# Variants of a nanobody against a Leptospira STAS domain-containing protein

Target, the STAS domain-containing protein from Leptospira: MEISKEDYSVETEKNRGRIKISGTLRLLNVDEYDPIISAIETVLDNSGRGKAVIDIKNLDFLNSAGIASLSRFVAVYDKKNFRNVEIKGNKNRYWQIAFLENVKKLRSEIQTSLE

Starting nanobody, numbered sequentially rather than by an antibody scheme: EVQLLESGGGEVQPGGSLRLSCAASGFTFSSYQMSWYRQAPGKQREWVSTILPGGIRVYAESVKGRFTISRDNAKNTLYLQMSSLRAEDTAVYYCAASPPTPRIQLIQNPDSVLYWGQGTLVTVKP

In silico complex, binder last:
Amino acid sequence: MEISKEDYSVETEKNRGRIKISGTLRLLNVDEYDPIISAIETVLDNSGRGKAVIDIKNLDFLNSAGIASLSRFVAVYDKKNFRNVEIKGNKNRYWQIAFLENVKKLRSEIQTSLE
Amino acid sequence: EVQLLESGGGEVQPGGSLRLSCAASGFTFSSYQMSWYRQAPGKQREWVSTILPGGIRVYAESVKGRFTISRDNAKNTLYLQMSSLRAEDTAVYYCAASPPTPRIQLIQNPDSVLYWGQGTLVTVKP
């Protein structure tokens, strides 16, 4: 499945608890992130007890509304043990280093990696 | 009365292209989530693509990179540009209208559809 607009895409892989977010996200409001949050939620819900991967390595930019929306989701989502969730980031994107550190403060059991 | 009228179906060679249209009337087109579904012979109707009122496009894995959904709110028309067509794309294609939702699972669910079109046949020759 693919969600797309001119500057970004979100891809999920059937039968594989994976979601890839790519491009530039500069949506005006937190609520405009709801389809992206719903895609993440769906992947986590459908992965059951298996591993789920949120891949942001090709996400070049995420504005403050996007950071707030993702951070809120991480703080409130309770349908899956985050020990089986990994967020894969890009070490060359400094905002991602800070974002992943903050995510671990919200949910210490979540796995993060930088490549 | 709500009407959804598909057109643009036909026969095409593998690798070819077609553009489907859906003329809508009887509701506020710009406020609705618009979708394409398809049904191959002997199969269940499956979701193909959706476009939200805000212009976000969502595609099934089987069609991503090959199909482009679009809408023209001034003309109350939904489009599906199909390219790189394959034999498995042979189906009756249905236009559908639903209340908008940010919930991806509801976007793909035919039970959320309020209005269906009559369908247009697309045949990709073997």

All structures and effects described here are computed, and none has been measured in the laboratory.

## 1. Candidate R57H/P102N

R57H/P102N is predicted to weaken binding relative to the starting nanobody, which serves as the reference until a candidate improves on it. In the reference, R57 of CDR2 forms a backbone-to-backbone hydrogen bond with target S4, and P102 of CDR3 rests against target helix residues D34 and P35. The candidate cannot be placed reliably, and the loss cannot be assigned to either edit.

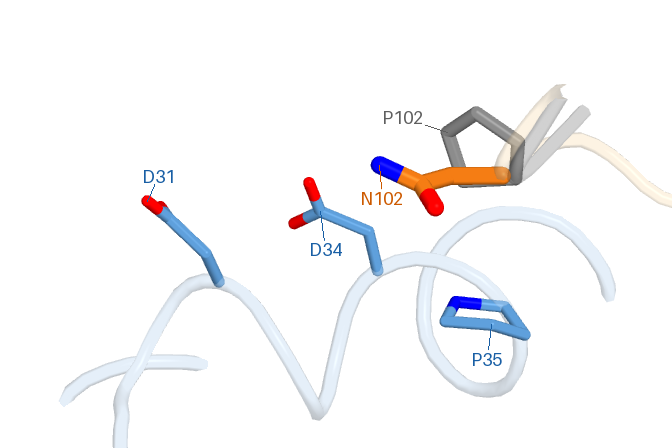
P102N overlaid on the reference pose, with the old side chain gray, the new one orange, and target D31, D34 and P35 blue. Each close-up shows one of several predicted models, with close polar atoms joined by dashes; the description keeps to bonds found in a majority of the models.

## 2. Candidate G54Y

With G54Y, computed binding goes down sharply. The backbone of G54, in CDR2, hydrogen-bonds to target K5. Glycine permits backbone angles that other residues disfavor, so tyrosine may strain the loop in this sequence context, although the model is too uncertain to show it.

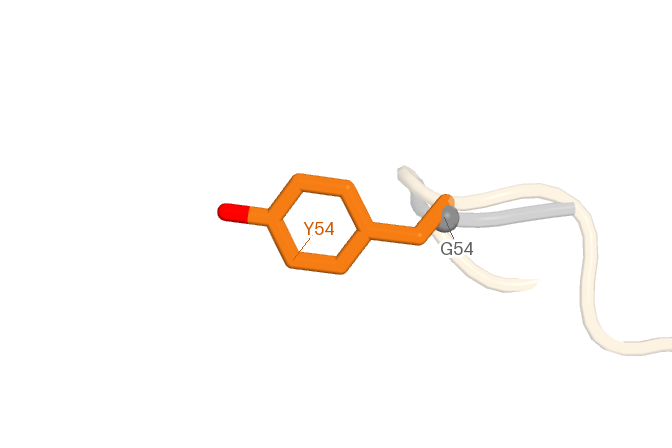
G54Y overlaid on the reference pose, with no target residue near enough to be drawn.

## 3. Candidate R103Y

R103Y is predicted to destabilize the complex severely. R103 of CDR3 forms a salt bridge with E41 on the target helix. No dependable pose emerges for the candidate, but neutral tyrosine cannot supply that charge pairing, which plausibly contributes to the loss.

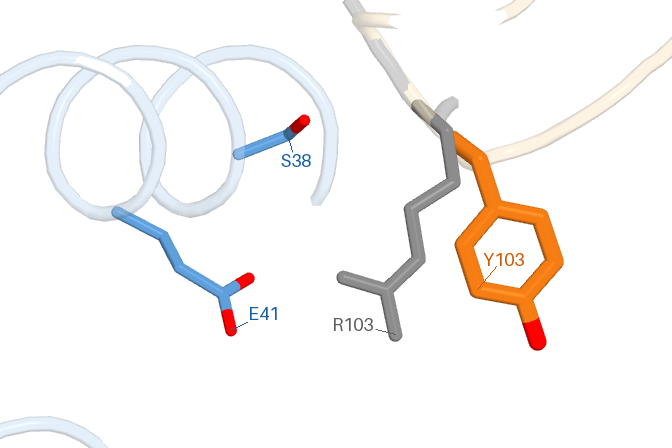
R103Y on the reference pose, with target S38 and E41.

## 4. Candidate G54E/G55W

Predicted binding is greatly reduced by G54E/G55W. Both CDR2 glycines lie beside target K5, which G54 engages through its backbone and G55 only grazes. The candidate's placement is uncertain; two larger side chains may crowd or stiffen the loop.

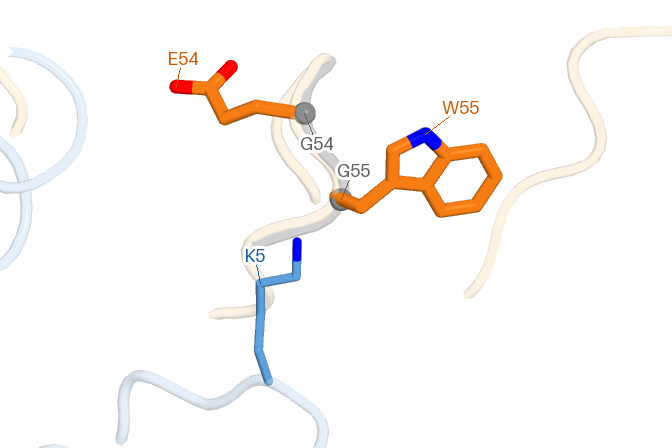
G54E/G55W on the reference pose, with target K5.

## 5. Candidate I56W/I104N

I56W/I104N is predicted to impair binding severely. In CDR3, I104 nestles against target M1, I3, S38 and A39, while I56 in CDR2 skims target I3, S4, K5, Y8 and P35. Polar asparagine probably suits the largely nonpolar patch poorly, and tryptophan may be too bulky, but the pose is unresolved and the effects cannot be separated.

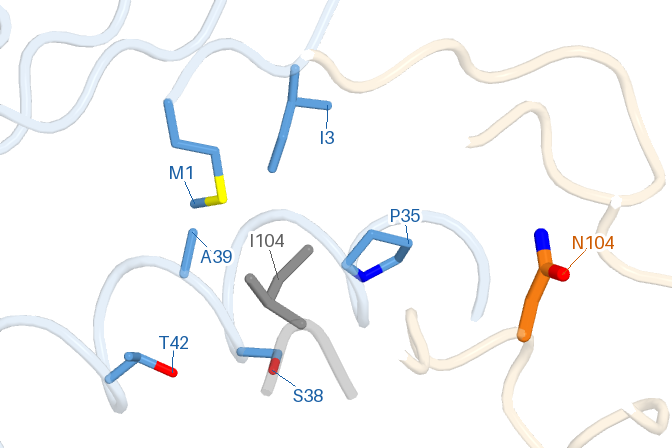
I104N on the reference pose, with target M1, I3, S38 and A39.

## 6. Candidate R103F

Computed binding goes down steeply with R103F. Like tyrosine, phenylalanine cannot replace the salt bridge to target E41, and it yields no trustworthy complex. An aromatic ring appears to be a poor substitute for arginine here, with or without a hydroxyl.

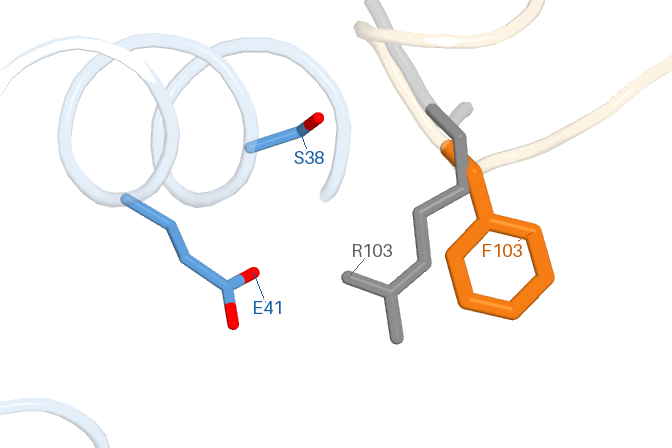
R103F on the reference pose, with target S38 and E41.

## 7. Candidate G55T/R103K

G55T/R103K is predicted to weaken binding greatly. Lysine keeps the positive charge that pairs with target E41 but lacks arginine's reach and forked hydrogen-bonding group. Threonine adds a branched side chain where G55 brushes target K5. The new contacts are unknown, and either edit could be responsible.

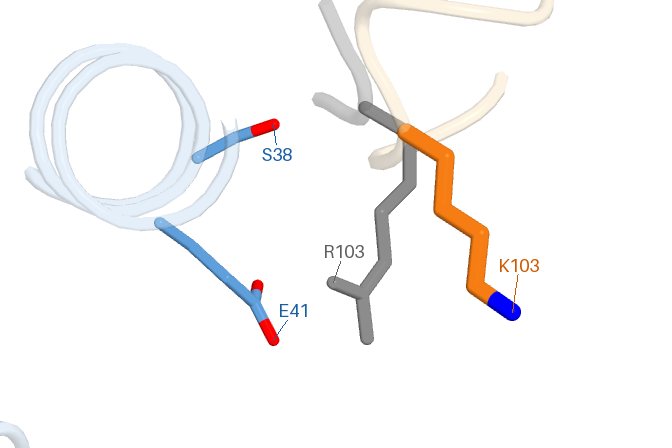
R103K on the reference pose, with target S38 and E41.

## 8. Candidate I104L/Q105S

For I104L/Q105S, predicted binding is much reduced. Leucine moves the branch point of the side chain that fits against target M1, I3, S38 and A39, and serine shortens a CDR3 neighbor that just reaches target T42. Poorer packing is a possible cause, though the modelled arrangement is unreliable.

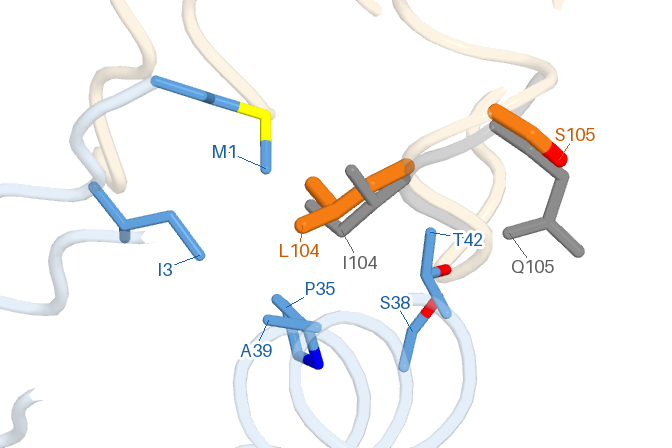
I104L/Q105S with target M1, I3, S38, A39 and T42.

## 9. Candidate I56V

I56V is predicted to strengthen binding greatly, and this candidate becomes the reference. Valine, smaller by one carbon, keeps the light contacts with target I3, S4, K5 and Y8 and loses the one with P35. It may let CDR2 settle more easily against the target strand, but the contacts do not explain so large a gain.

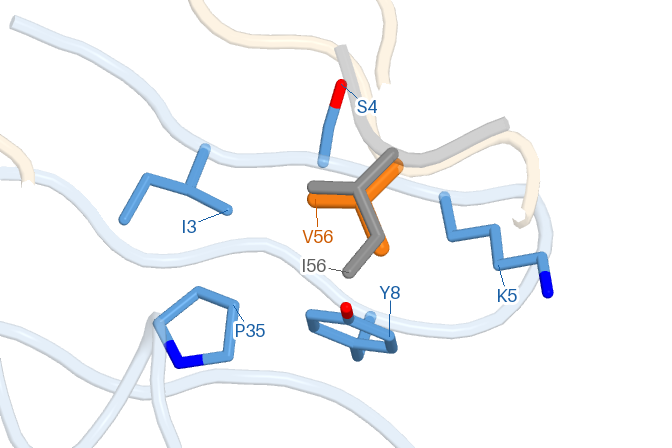
I56V with target I3, S4, K5, Y8 and P35.

## 10. Candidate G54Y

On the V56 reference, G54Y is predicted to impair binding and is not kept. Y54 retains the backbone hydrogen bond to target K5, but its ring gains no steady contact. The loop therefore seems to give up glycine's flexibility without compensation.

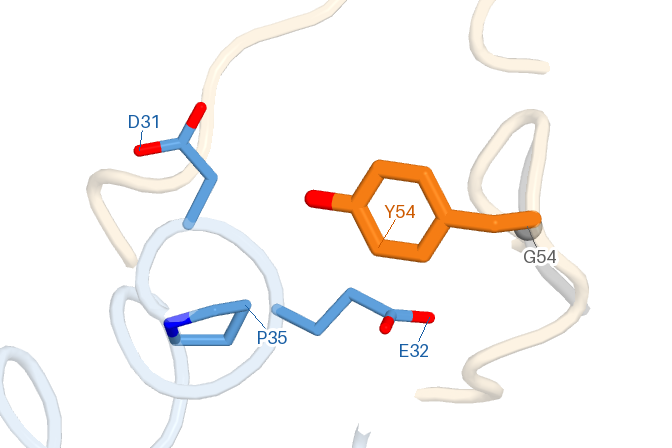
G54Y with target D31, E32 and P35.

## 11. Candidate R57Q

With R57Q, computed binding goes down markedly. R57 bonds to target S4 through its backbone, which glutamine could also do, so that contact does not explain why the pose becomes uncertain. One possibility is that arginine's positive charge complements this glutamate-rich part of the target.

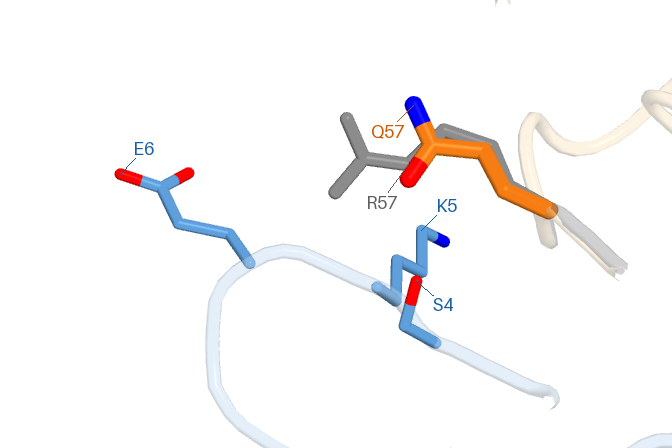
R57Q on the reference pose, with target S4, K5 and E6.

## 12. Candidate G55D/R103Y

G55D/R103Y is predicted to destabilize the complex strongly. Aspartate replaces a glycine lying lightly against target S4 and K5, and tyrosine removes the charge that pairs with target E41. No reliable geometry results. The outcome resembles that of R103Y alone in candidate 3, so it says little about G55D.

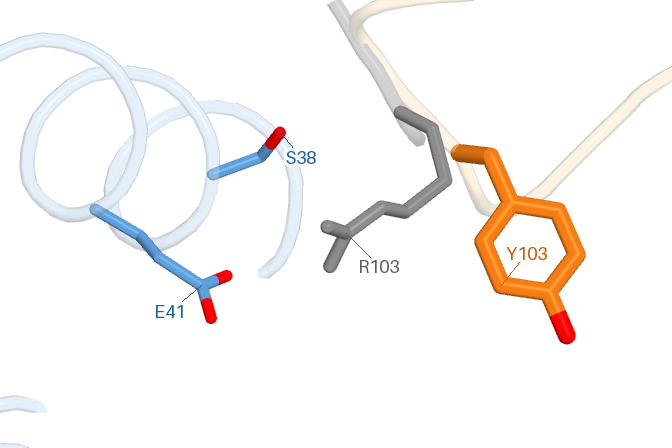
R103Y on the reference pose, with target S38 and E41.

## 13. Candidate V58Y

Predicted binding is sharply reduced by V58Y. V58 of CDR2 sits against target M1 and I3, the nonpolar strand residues that binder I104 also covers. This shared space is probably too tight for a tyrosine ring, although the candidate cannot be positioned with confidence.

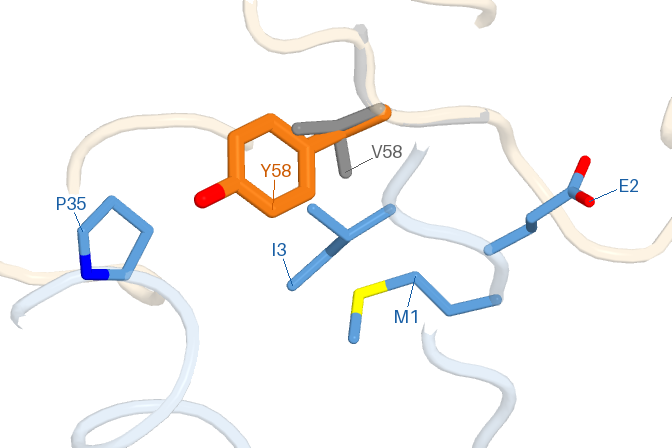
V58Y on the reference pose, with target M1, E2, I3 and P35.

## 14. Candidate I104L

I104L is predicted to weaken binding. Leucine preserves the contacts with target M1, I3, S38 and A39, as well as the backbone hydrogen bond to S38. Since the partners are unchanged, the loss may reflect a finer preference for the shape of isoleucine, which branches closer to the backbone.

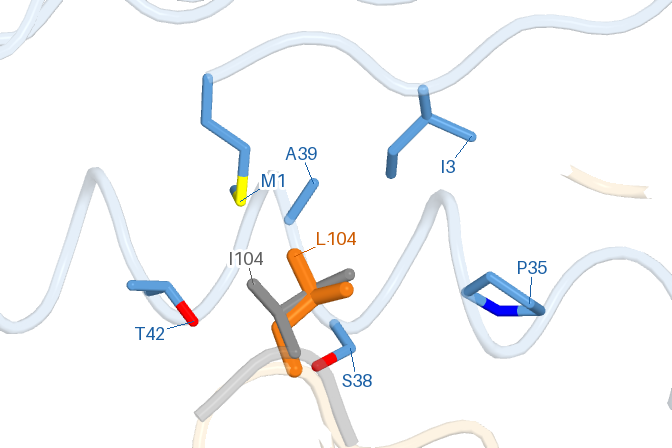
I104L with target M1, I3, S38 and A39.

## 15. Candidate I104A

Computed binding goes far down with I104A. Alanine leaves only a methyl group to span target M1 and I3 on the strand and S38 and A39 on the helix, and the pose is no longer well defined. Alongside the milder loss with leucine, this suggests that the site needs nonpolar bulk.

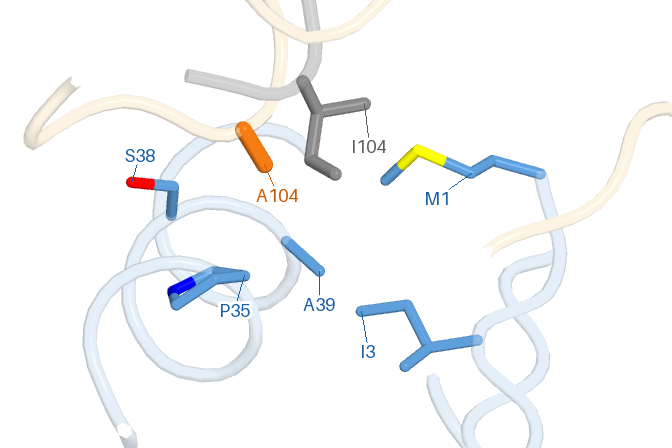
I104A with target M1, I3, P35, S38 and A39.

## 16. Candidate L52I/R57N

L52I/R57N is predicted to impair binding heavily. In CDR2, L52 makes glancing contact with target P35, and R57 pairs with the backbone of target S4. The candidate's contacts cannot be established. Every replacement of R57 tried accompanies a loss, but L52I may contribute here too.

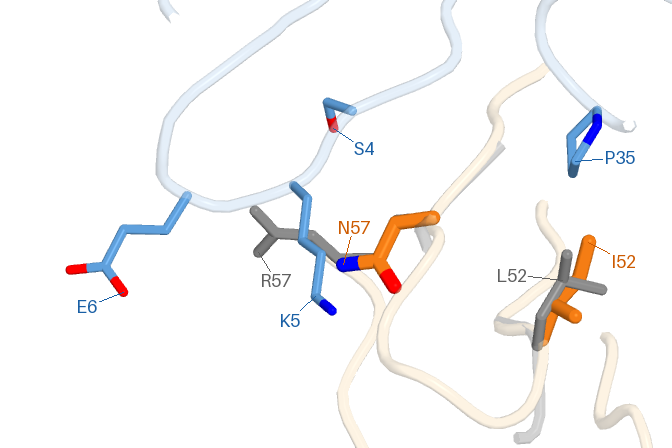
L52I/R57N on the reference pose, with target S4, K5, E6 and P35.

## 17. Candidate Y59H

Predicted binding is improved by Y59H, which joins I56V in the reference. H59 keeps the CDR2 backbone hydrogen bond to the backbone of target E2 but no longer leans against that residue as tyrosine does. A smaller polar ring may be easier to accommodate beside the glutamate, though no new contact accounts for the gain.

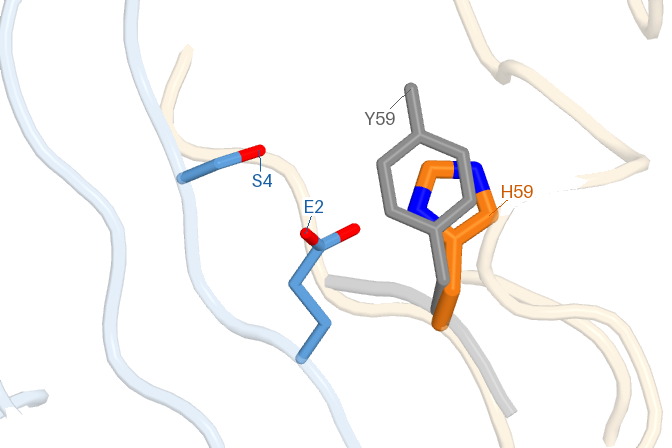
Y59H with target E2 and S4.

## 18. Candidate P53G/G54Y

P53G/G54Y is predicted to stabilize the complex, and both edits are carried forward. Y54 keeps the backbone hydrogen bond to target K5, now lies against target N29, D31 and E32, and hydrogen-bonds to D31. Binder L52 also closes onto target P35, while framework E61 comes near the like charge of target E13.

Binder position 53 has no lasting target contact as either proline or glycine. Because G54Y alone lowers predicted binding on earlier references, removing the rigid proline may free the loop to present the tyrosine. P53G is never tested alone, however, and those earlier references also lack H59.

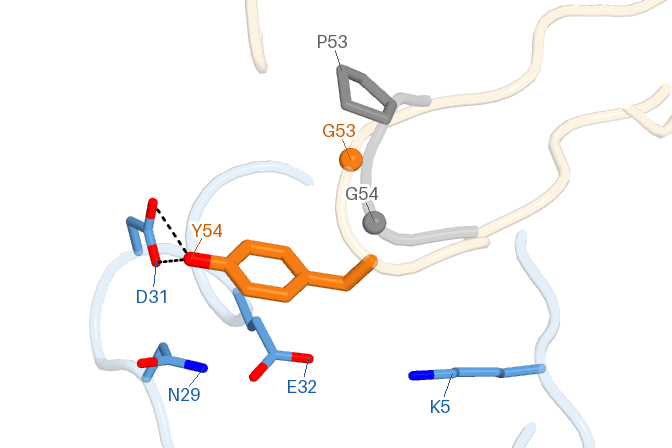
P53G/G54Y with target K5, N29, D31 and E32.

## What the predictions favor

The best design in the series carries P53G/G54Y/I56V/Y59H, and its predicted binding is far stronger than that of the starting nanobody.

Its sequence is: EVQLLESGGGEVQPGGSLRLSCAASGFTFSSYQMSWYRQAPGKQREWVSTILGYGVRVHAESVKGRFTISRDNAKNTLYLQMSSLRAEDTAVYYCAASPPTPRIQLIQNPDSVLYWGQGTLVTVKP

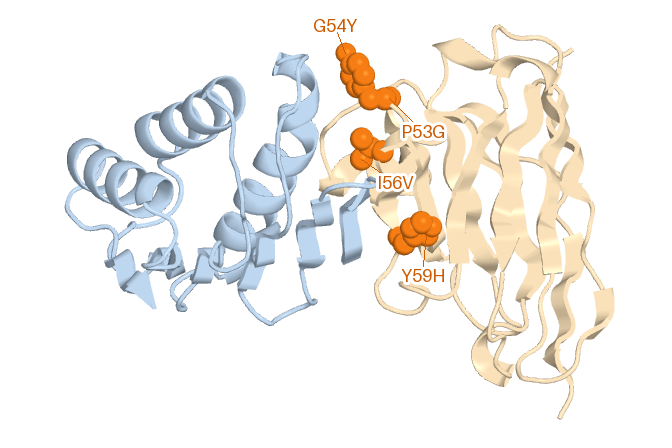
The final complex, with the target pale blue, the binder pale orange, and side chains that differ from the start as orange spheres.

The predictions favor a binder that pairs with the target's N-terminal strand and covers the neighboring helix. In the confidently modelled final complex, the backbones of binder Y54, R57 and H59 hydrogen-bond to target K5, S4 and E2, respectively. The framework contributes too: W47 and E61 engage target M1, and K64 forms a salt bridge with target E11.

Over target M1 and I3, the preference is for branched nonpolar side chains, valine at binder position 58 and isoleucine at 104. Elsewhere in the binder, valine is favored over isoleucine at 56 and histidine over tyrosine at 59, while tyrosine at 54 is favored only in the design with glycine at 53. Arginine is best retained at 57 and 103, although the salt bridge to target E41 is not among the final model's contacts.

The predictions argue against a bulky ring at binder position 58, a smaller or differently branched residue at 104, glutamine at 57 and aromatics at 103. Keeping binder G55 and P102 is also prudent, but that evidence comes only from paired edits.